# Nanobody substitutions at an interface with Pseudomonas TonB

The target was the Gram-negative bacterial TonB protein from Pseudomonas.

Target sequence: MLAHLQKYKKYPPGAQRSGKEGMNRLRFVVDGEGNVLSYELEGRSGNADLDRATLEMIRKAQPLPKPPADLLKNGSVELVAPFVYNIDKRRR

Starting nanobody (the binder), numbered sequentially like the target: QVQLQESGGGLVQAGGSLRLSCAASGSISSFAGVTWYRQAPGKQREWVATMVSGGQTVYASSVEGRFTLSRDNAKNTVYLQMNSLKPEDTAVYYCNLFRGRYDYWGQGTQVTVSS

Backbone model:
Amino acid sequence: MLAHLQKYKKYPPGAQRSGKEGMNRLRFVVDGEGNVLSYELEGRSGNADLDRATLEMIRKAQPLPKPPADLLKNGSVELVAPFVYNIDKRRR
Amino acid sequence: QVQLQESGGGLVQAGGSLRLSCAASGSISSFAGVTWYRQAPGKQREWVATMVSGGQTVYASSVEGRFTLSRDNAKNTVYLQMNSLKPEDTAVYYCNLFRGRYDYWGQGTQVTVSS
């Protein structure tokens, strides 16, 4: 799950140029076909562009990896994950 | 299957207000999220605001404090209230709804803000 989501996480260029860093937490519900049924920021980063990036990432990452059938409750599972936005100086 | 119709665009003076509507042919409570985008001529499409199904909203910094998302589930309609409009808000505004991996777009409504 998390490795898949990282492929779709994008650091917004404006926030990156401005040195904006942060972490948000996303609560999302996924069905057995990998569709996102609901999502919400459980914790905001303090920067709207970083929060948008996480909300857009979960949409674009669909279909998500299918949850194992034994983890589904009434056809879905709820997950909470952190998304960290740091400026990596090693990429100069 | 699901059809969207934006309305409420038009010509307005700077400092004015408009309310855009996005009417859906089906229940809007079944969508995981709704997003407004805008696109000015010769520019890339820009995110404006998102409302998730639980009602949480996130706004672009350029519109925060001026624009407000709301919804009326009984009318299957999402609203974007735009106050303190500026010439740089001039664009075609698009409503996007998604449910799972499927998303739906309206045709867009033109907003023009004169100085």

All structures and binding effects described here were computed, and none is an experimental measurement.

## CDR3 and its partners in the other loops

The first design, Gly100Val, gave a large predicted loss. In the starting binder, Gly100 of CDR3 had formed backbone hydrogen bonds with the main chain of target Val36 and with target Gln62. The variant could not be placed reliably on the target. Glycine allows close approach and unusual backbone angles, either of which a branched side chain may have prevented.

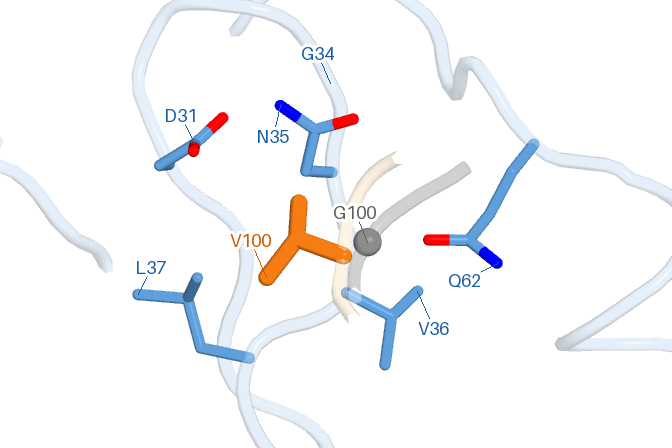
Gly100Val on the earlier pose, with the old side chain gray, the new one orange and target residues, including Val36 and Gln62, blue. The close-ups each come from a single predicted structure, whose polar contacts are dashed; the text goes by what most predictions agree on, which may be fewer bonds.

Asn96Gln/Phe98Asp ranked far worse than the starting design. In CDR3, Asn96 had hydrogen-bonded to target Arg59, while Phe98 lay against target Tyr39 and Arg59. No dependable complex emerged. Replacing an aromatic ring with a small, charged group could have cost nonpolar contact, but this design did not separate the two substitutions.

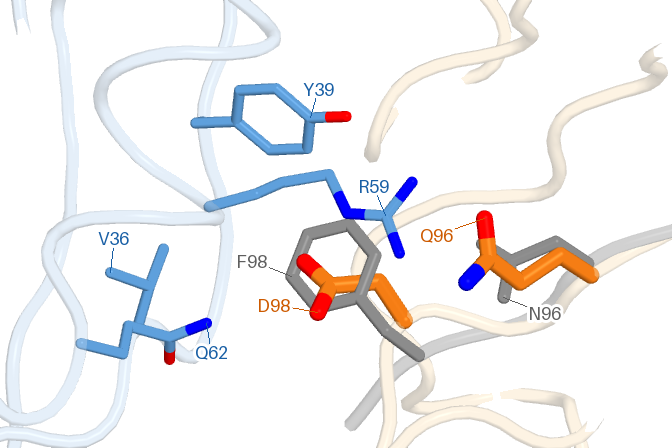
Asn96Gln/Phe98Asp on the earlier pose, near target Tyr39 and Arg59.

Ala32Lys/Phe98Tyr was predicted to impair binding severely. Ala32 of CDR1 and Phe98 had both rested on target Tyr39, and the variant's position was uncertain. A long, charged lysine or an added hydroxyl on the ring might each have fitted poorly there.

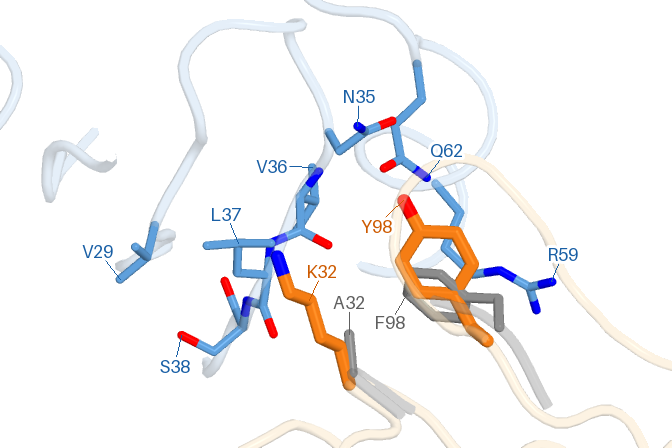
Ala32Lys/Phe98Tyr on the earlier pose, near target Val36, Ser38 and Arg59.

Thr57Arg/Asp103Gly was computed to be strongly unfavorable. The backbone of Thr57 in CDR2 had hydrogen-bonded to target Arg44, and Asp103 in CDR3 had formed a salt bridge with target Arg59. No trustworthy arrangement was found. Both substitutions made the binder more positive beside target arginines, a plausible shared cause.

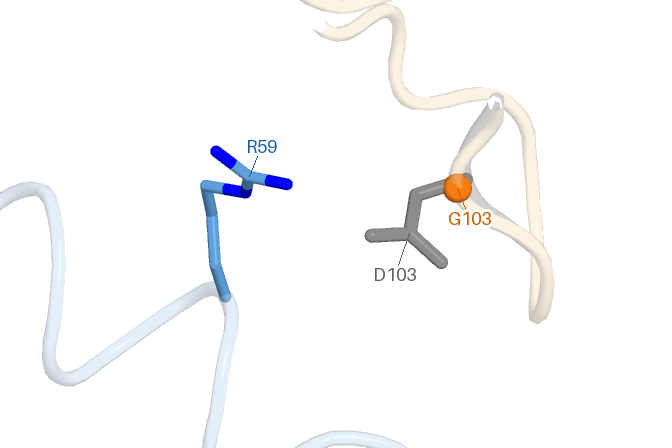
Asp103Gly on the earlier pose, beside target Arg59.

Gly100Arg also ranked far worse. Arg100 made neither of the glycine's bonds to target Val36 and Gln62 and only grazed target Asn35. Its neighbor in the binder, Arg101, lost a backbone hydrogen bond to that asparagine. Together with the valine result, this suggested that the loop had little room for a side chain at position 100.

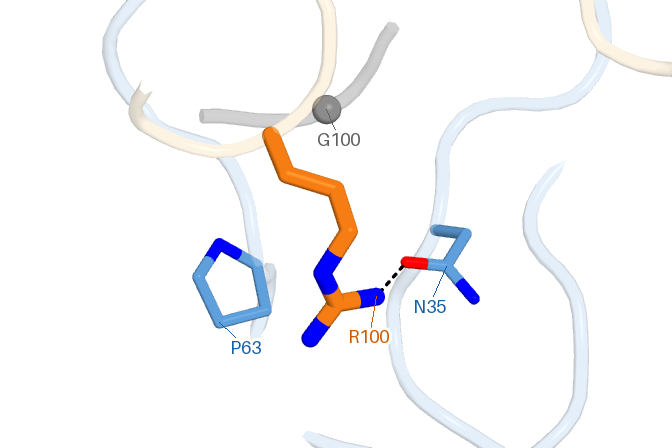
Gly100Arg, with the earlier binder laid onto the new pose, near target Asn35 and Pro63.

Gly33Asp/Phe98Leu was expected to hurt binding greatly. Gly33 of CDR1 had only brushed target Tyr39, whereas Phe98 had lain against both that residue and target Arg59. The complex was not modelled with confidence, and either the new charge or the missing ring could have been responsible.

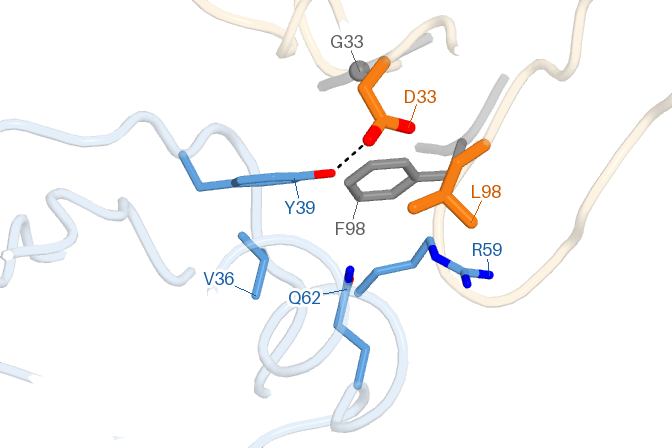
Gly33Asp/Phe98Leu near target Val36, Tyr39 and Arg59.

## CDR2 and neighboring positions along the target's strands and helix

Tyr59Asp ranked about level with the starting design, which remained the running best. Tyrosine and aspartate alike made only marginal contact with target Ala48. This CDR2 position probably lay too far out for even a large change in chemistry to matter.

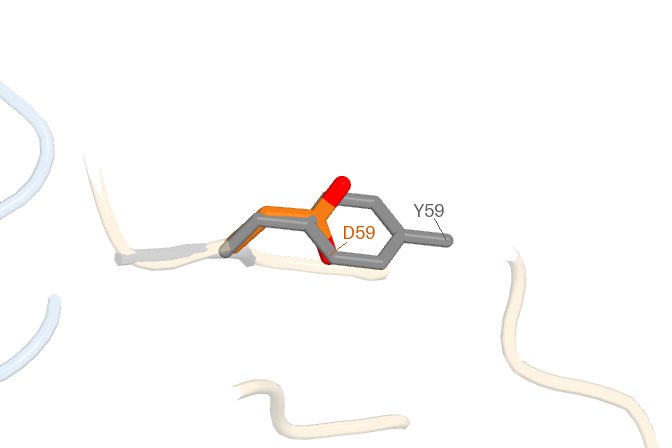
Tyr59Asp, with no target residue close enough to be drawn.

Ala32Leu/Val58Phe brought a large predicted loss. Ala32 had touched target Tyr39, and Val58 of CDR2 had sat against Leu55 on the target's helix. The variant had no reliable placement. Both substitutions added bulk, so crowding at either site was possible.

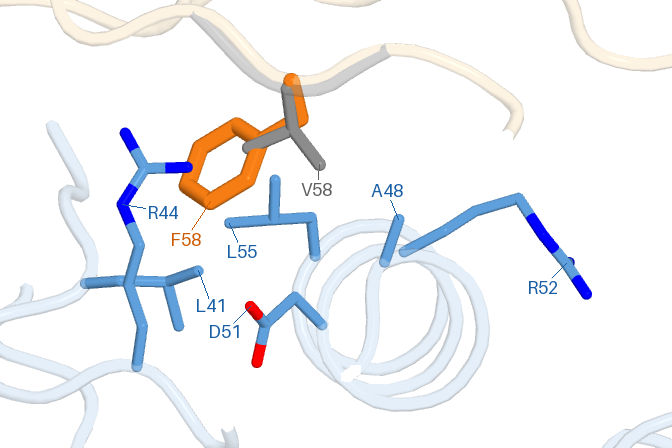
Val58Phe on the earlier pose, near target Leu41, Arg44 and Leu55.

Gln56Glu/Val58Leu was predicted to improve binding and became the running best. In CDR2, Gln56 had lain against target Glu40 and Leu41 and hydrogen-bonded to the latter's backbone. The binder's new Glu56 instead leaned on target Arg44 and formed a salt bridge with it. Leu58 kept the valine's contact with target Leu55 and also reached target Leu41, Arg44 and Asp51.

Nearby, binder Val52 gained contact with target Leu55. Binder Ser53 settled against target Ser38 and paired its backbone with that of target Tyr39, while Ala32 largely withdrew from that tyrosine. Complementary charge and a better-filled nonpolar patch were both reasonable explanations, although neither substitution was tested alone.

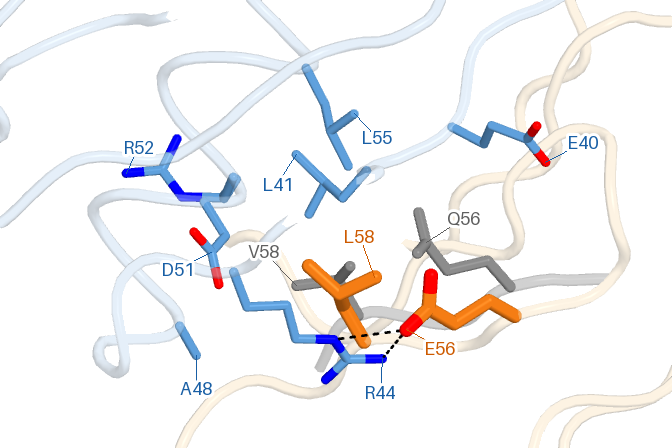
Gln56Glu/Val58Leu near target Glu40, Leu41, Arg44 and Leu55.

Ala32Val/Arg101Asn, made on this new background, ranked far worse. Ala32 had by then only skimmed the target from Val36 to Tyr39. Arg101 of CDR3 had rested on target Pro63, bonding through its side chain to target Asn35 and the backbone of Glu33, and through its own backbone to target Asn35 and Gln62. The variant's pose was unresolved. Asparagine may have been too short to maintain that network, though the larger residue at position 32 could also have contributed.

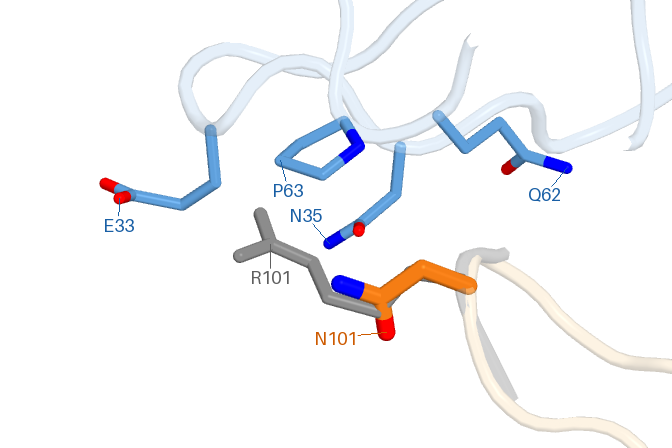
Arg101Asn near target Glu33, Asn35, Gln62 and Pro63.

Ser53Phe was computed to be highly unfavorable. Ser53 had touched target Ser38 and held the main chain of target Tyr39 through both its backbone and its hydroxyl. No credible complex was obtained with phenylalanine, which lacks that hydroxyl and was probably too large to sit so close to a strand.

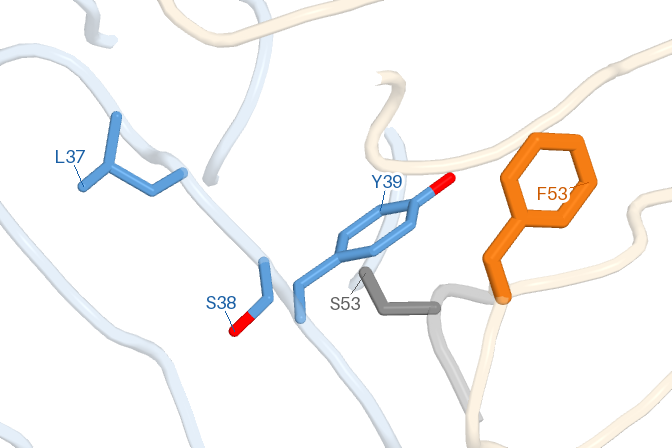
Ser53Phe on the earlier pose, beside target Leu37, Ser38 and Tyr39.

Ala32Leu/Leu58Phe was expected to hurt substantially. Ala32 had been in only faint contact, while Leu58 had nestled among target Leu41, Arg44, Asp51 and Leu55. The variant could not be positioned with confidence. Because the same two replacements had been paired before, it remained unclear whether the leucine at 32 or the rigid ring at 58 was the obstacle.

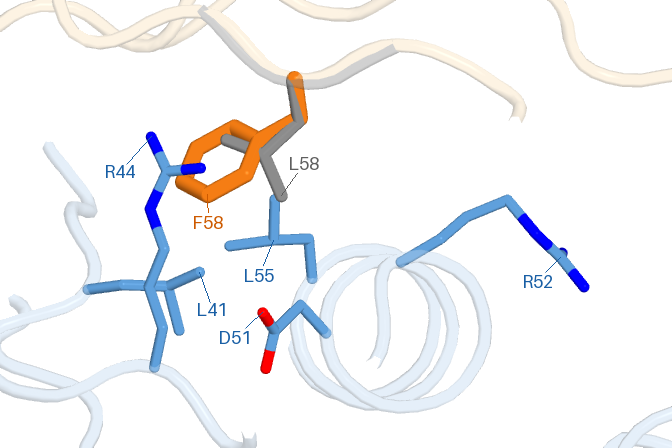
Leu58Phe on the earlier pose, among target Leu41, Arg44, Asp51 and Leu55.

Ser53Val produced a large predicted loss, again without a dependable pose. Valine is much smaller than phenylalanine but is equally unable to replace the serine's side-chain bond to the backbone of target Tyr39. The two results pointed to a need for the hydroxyl, for very small size, or for both.

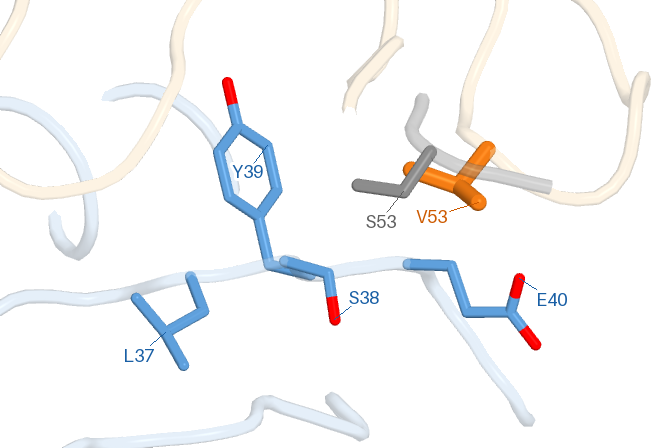
Ser53Val beside target Ser38, Tyr39 and Glu40.

Thr50Lys/Ser53Asp ranked far below the running best. Thr50 of CDR2 had lightly touched target Tyr39 and Leu55, and Ser53 had been bonded to the strand. The resulting complex was uncertain. Lysine may have forced a charge against a nonpolar surface, and aspartate cannot ordinarily donate a hydrogen bond as serine does, but their effects were not separated.

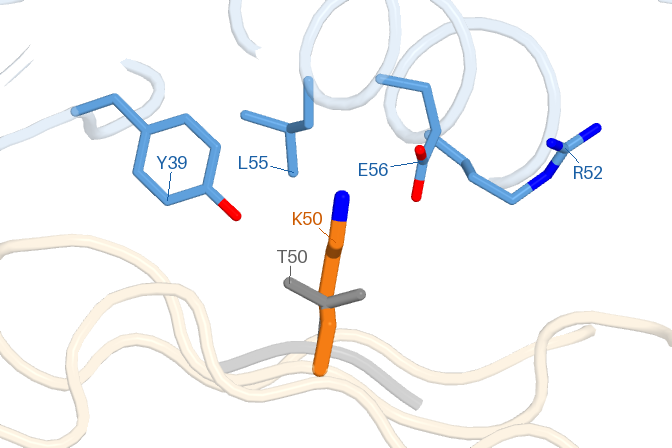
Thr50Lys on the earlier pose, near target Tyr39, Leu55 and Glu56.

Ser53Ala/Phe98Leu was predicted to impair binding sharply. It removed the hydroxyl that had bonded to target Tyr39 and the ring that had covered target Tyr39 and Arg59, and no reliable pose resulted. Alanine was unlikely to cause crowding, but the accompanying substitution prevented a clean test of the hydroxyl.

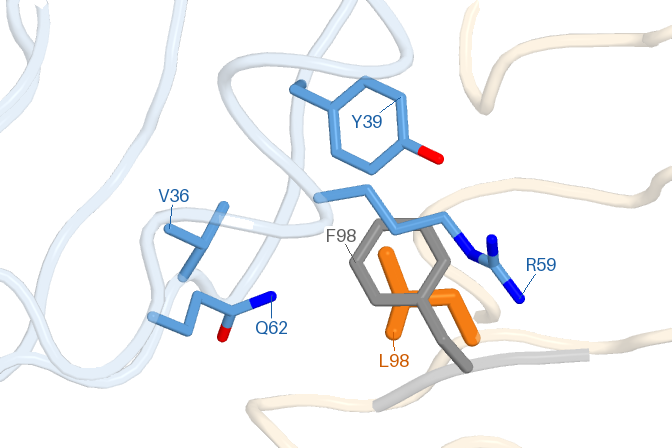
Phe98Leu near target Val36, Tyr39 and Arg59.

## CDR3 around target Arg59

Asn96Gln alone ranked better and was carried forward as the running best. Asn96 had hydrogen-bonded to target Arg59, whereas Gln96 lay against it without that bond. Binder Phe98 gained contact with target Val36, and binder Asp103 fitted against the arginine while retaining its salt bridge. Closer packing apparently outweighed the lost hydrogen bond. In hindsight, this made Phe98Asp the likelier cause of the loss in the second design, although the backgrounds differed.

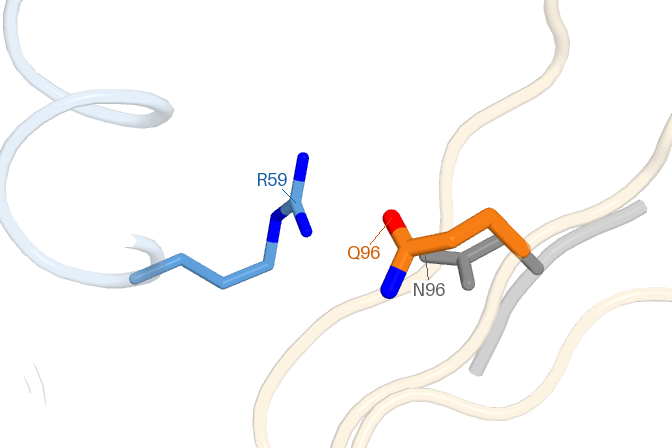
Asn96Gln beside target Arg59.

Phe98Leu, on its own, was computed to be strongly unfavorable. Phe98 had spanned target Val36, Tyr39 and Arg59, and the leucine variant could not be placed reliably. Nonpolar character alone thus seemed insufficient, and the broad, flat ring was probably needed. This substitution could also have accounted for the losses in both earlier pairs that contained it.

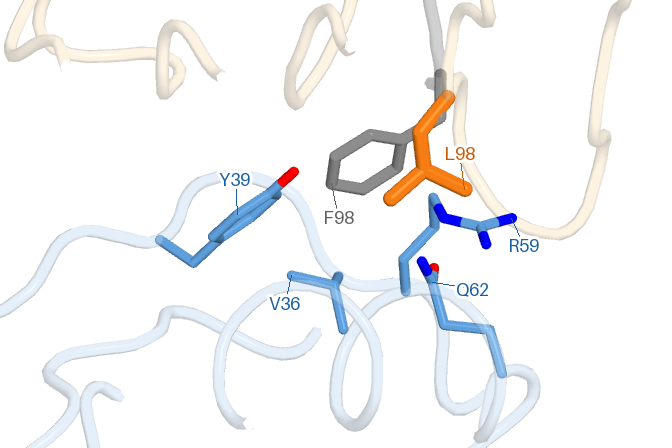
Phe98Leu among target Val36, Tyr39 and Arg59.

## The interface as a whole

The best design overall carried Gln56Glu/Val58Leu/Asn96Gln. It ranked far better than the starting nanobody, and its interface was predicted with confidence.

Its sequence was: QVQLQESGGGLVQAGGSLRLSCAASGSISSFAGVTWYRQAPGKQREWVATMVSGGETLYASSVEGRFTLSRDNAKNTVYLQMNSLKPEDTAVYYCQLFRGRYDYWGQGTQVTVSS

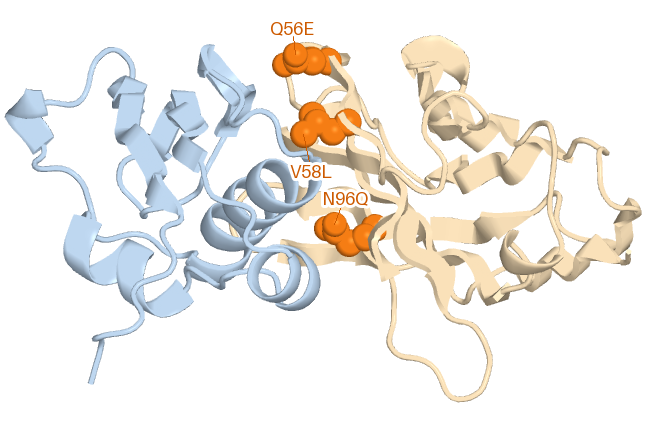
The whole final complex, with the target pale blue, the binder pale orange and the side chains that differ from the start as orange spheres.

In CDR3, the predictions favored phenylalanine at 98, across target Val36, Tyr39 and Arg59, and glycine at 100, where the backbone met the target directly. Glutamine was preferred to asparagine at 96. Arg101 reached the target's loops and Asp103 paired with target Arg59, although both were changed only alongside other substitutions.

In CDR2, they favored a small hydroxyl-bearing residue, serine, at 53 against the strand carrying target Tyr39. They also favored an acidic residue at 56, facing target Arg44, together with leucine at 58 between target Leu41 and Leu55. The binder's framework supplied contacts that were never varied: Tyr37 hydrogen-bonded to target Glu56 and Arg59, and Trp47 lay against target Ala48 and Arg52. Binder position 59 accepted aspartate with little predicted effect.

The predictions argued most clearly against adding a side chain at binder position 100, placing larger nonpolar residues at 53, and giving up the ring at 98. On the weaker evidence of paired substitutions, they also disfavored enlarging Ala32, adding a hydroxyl to Phe98, placing a ring at 58, introducing charge at 33, 50 or 53, and making the binder more positive near the target's arginines.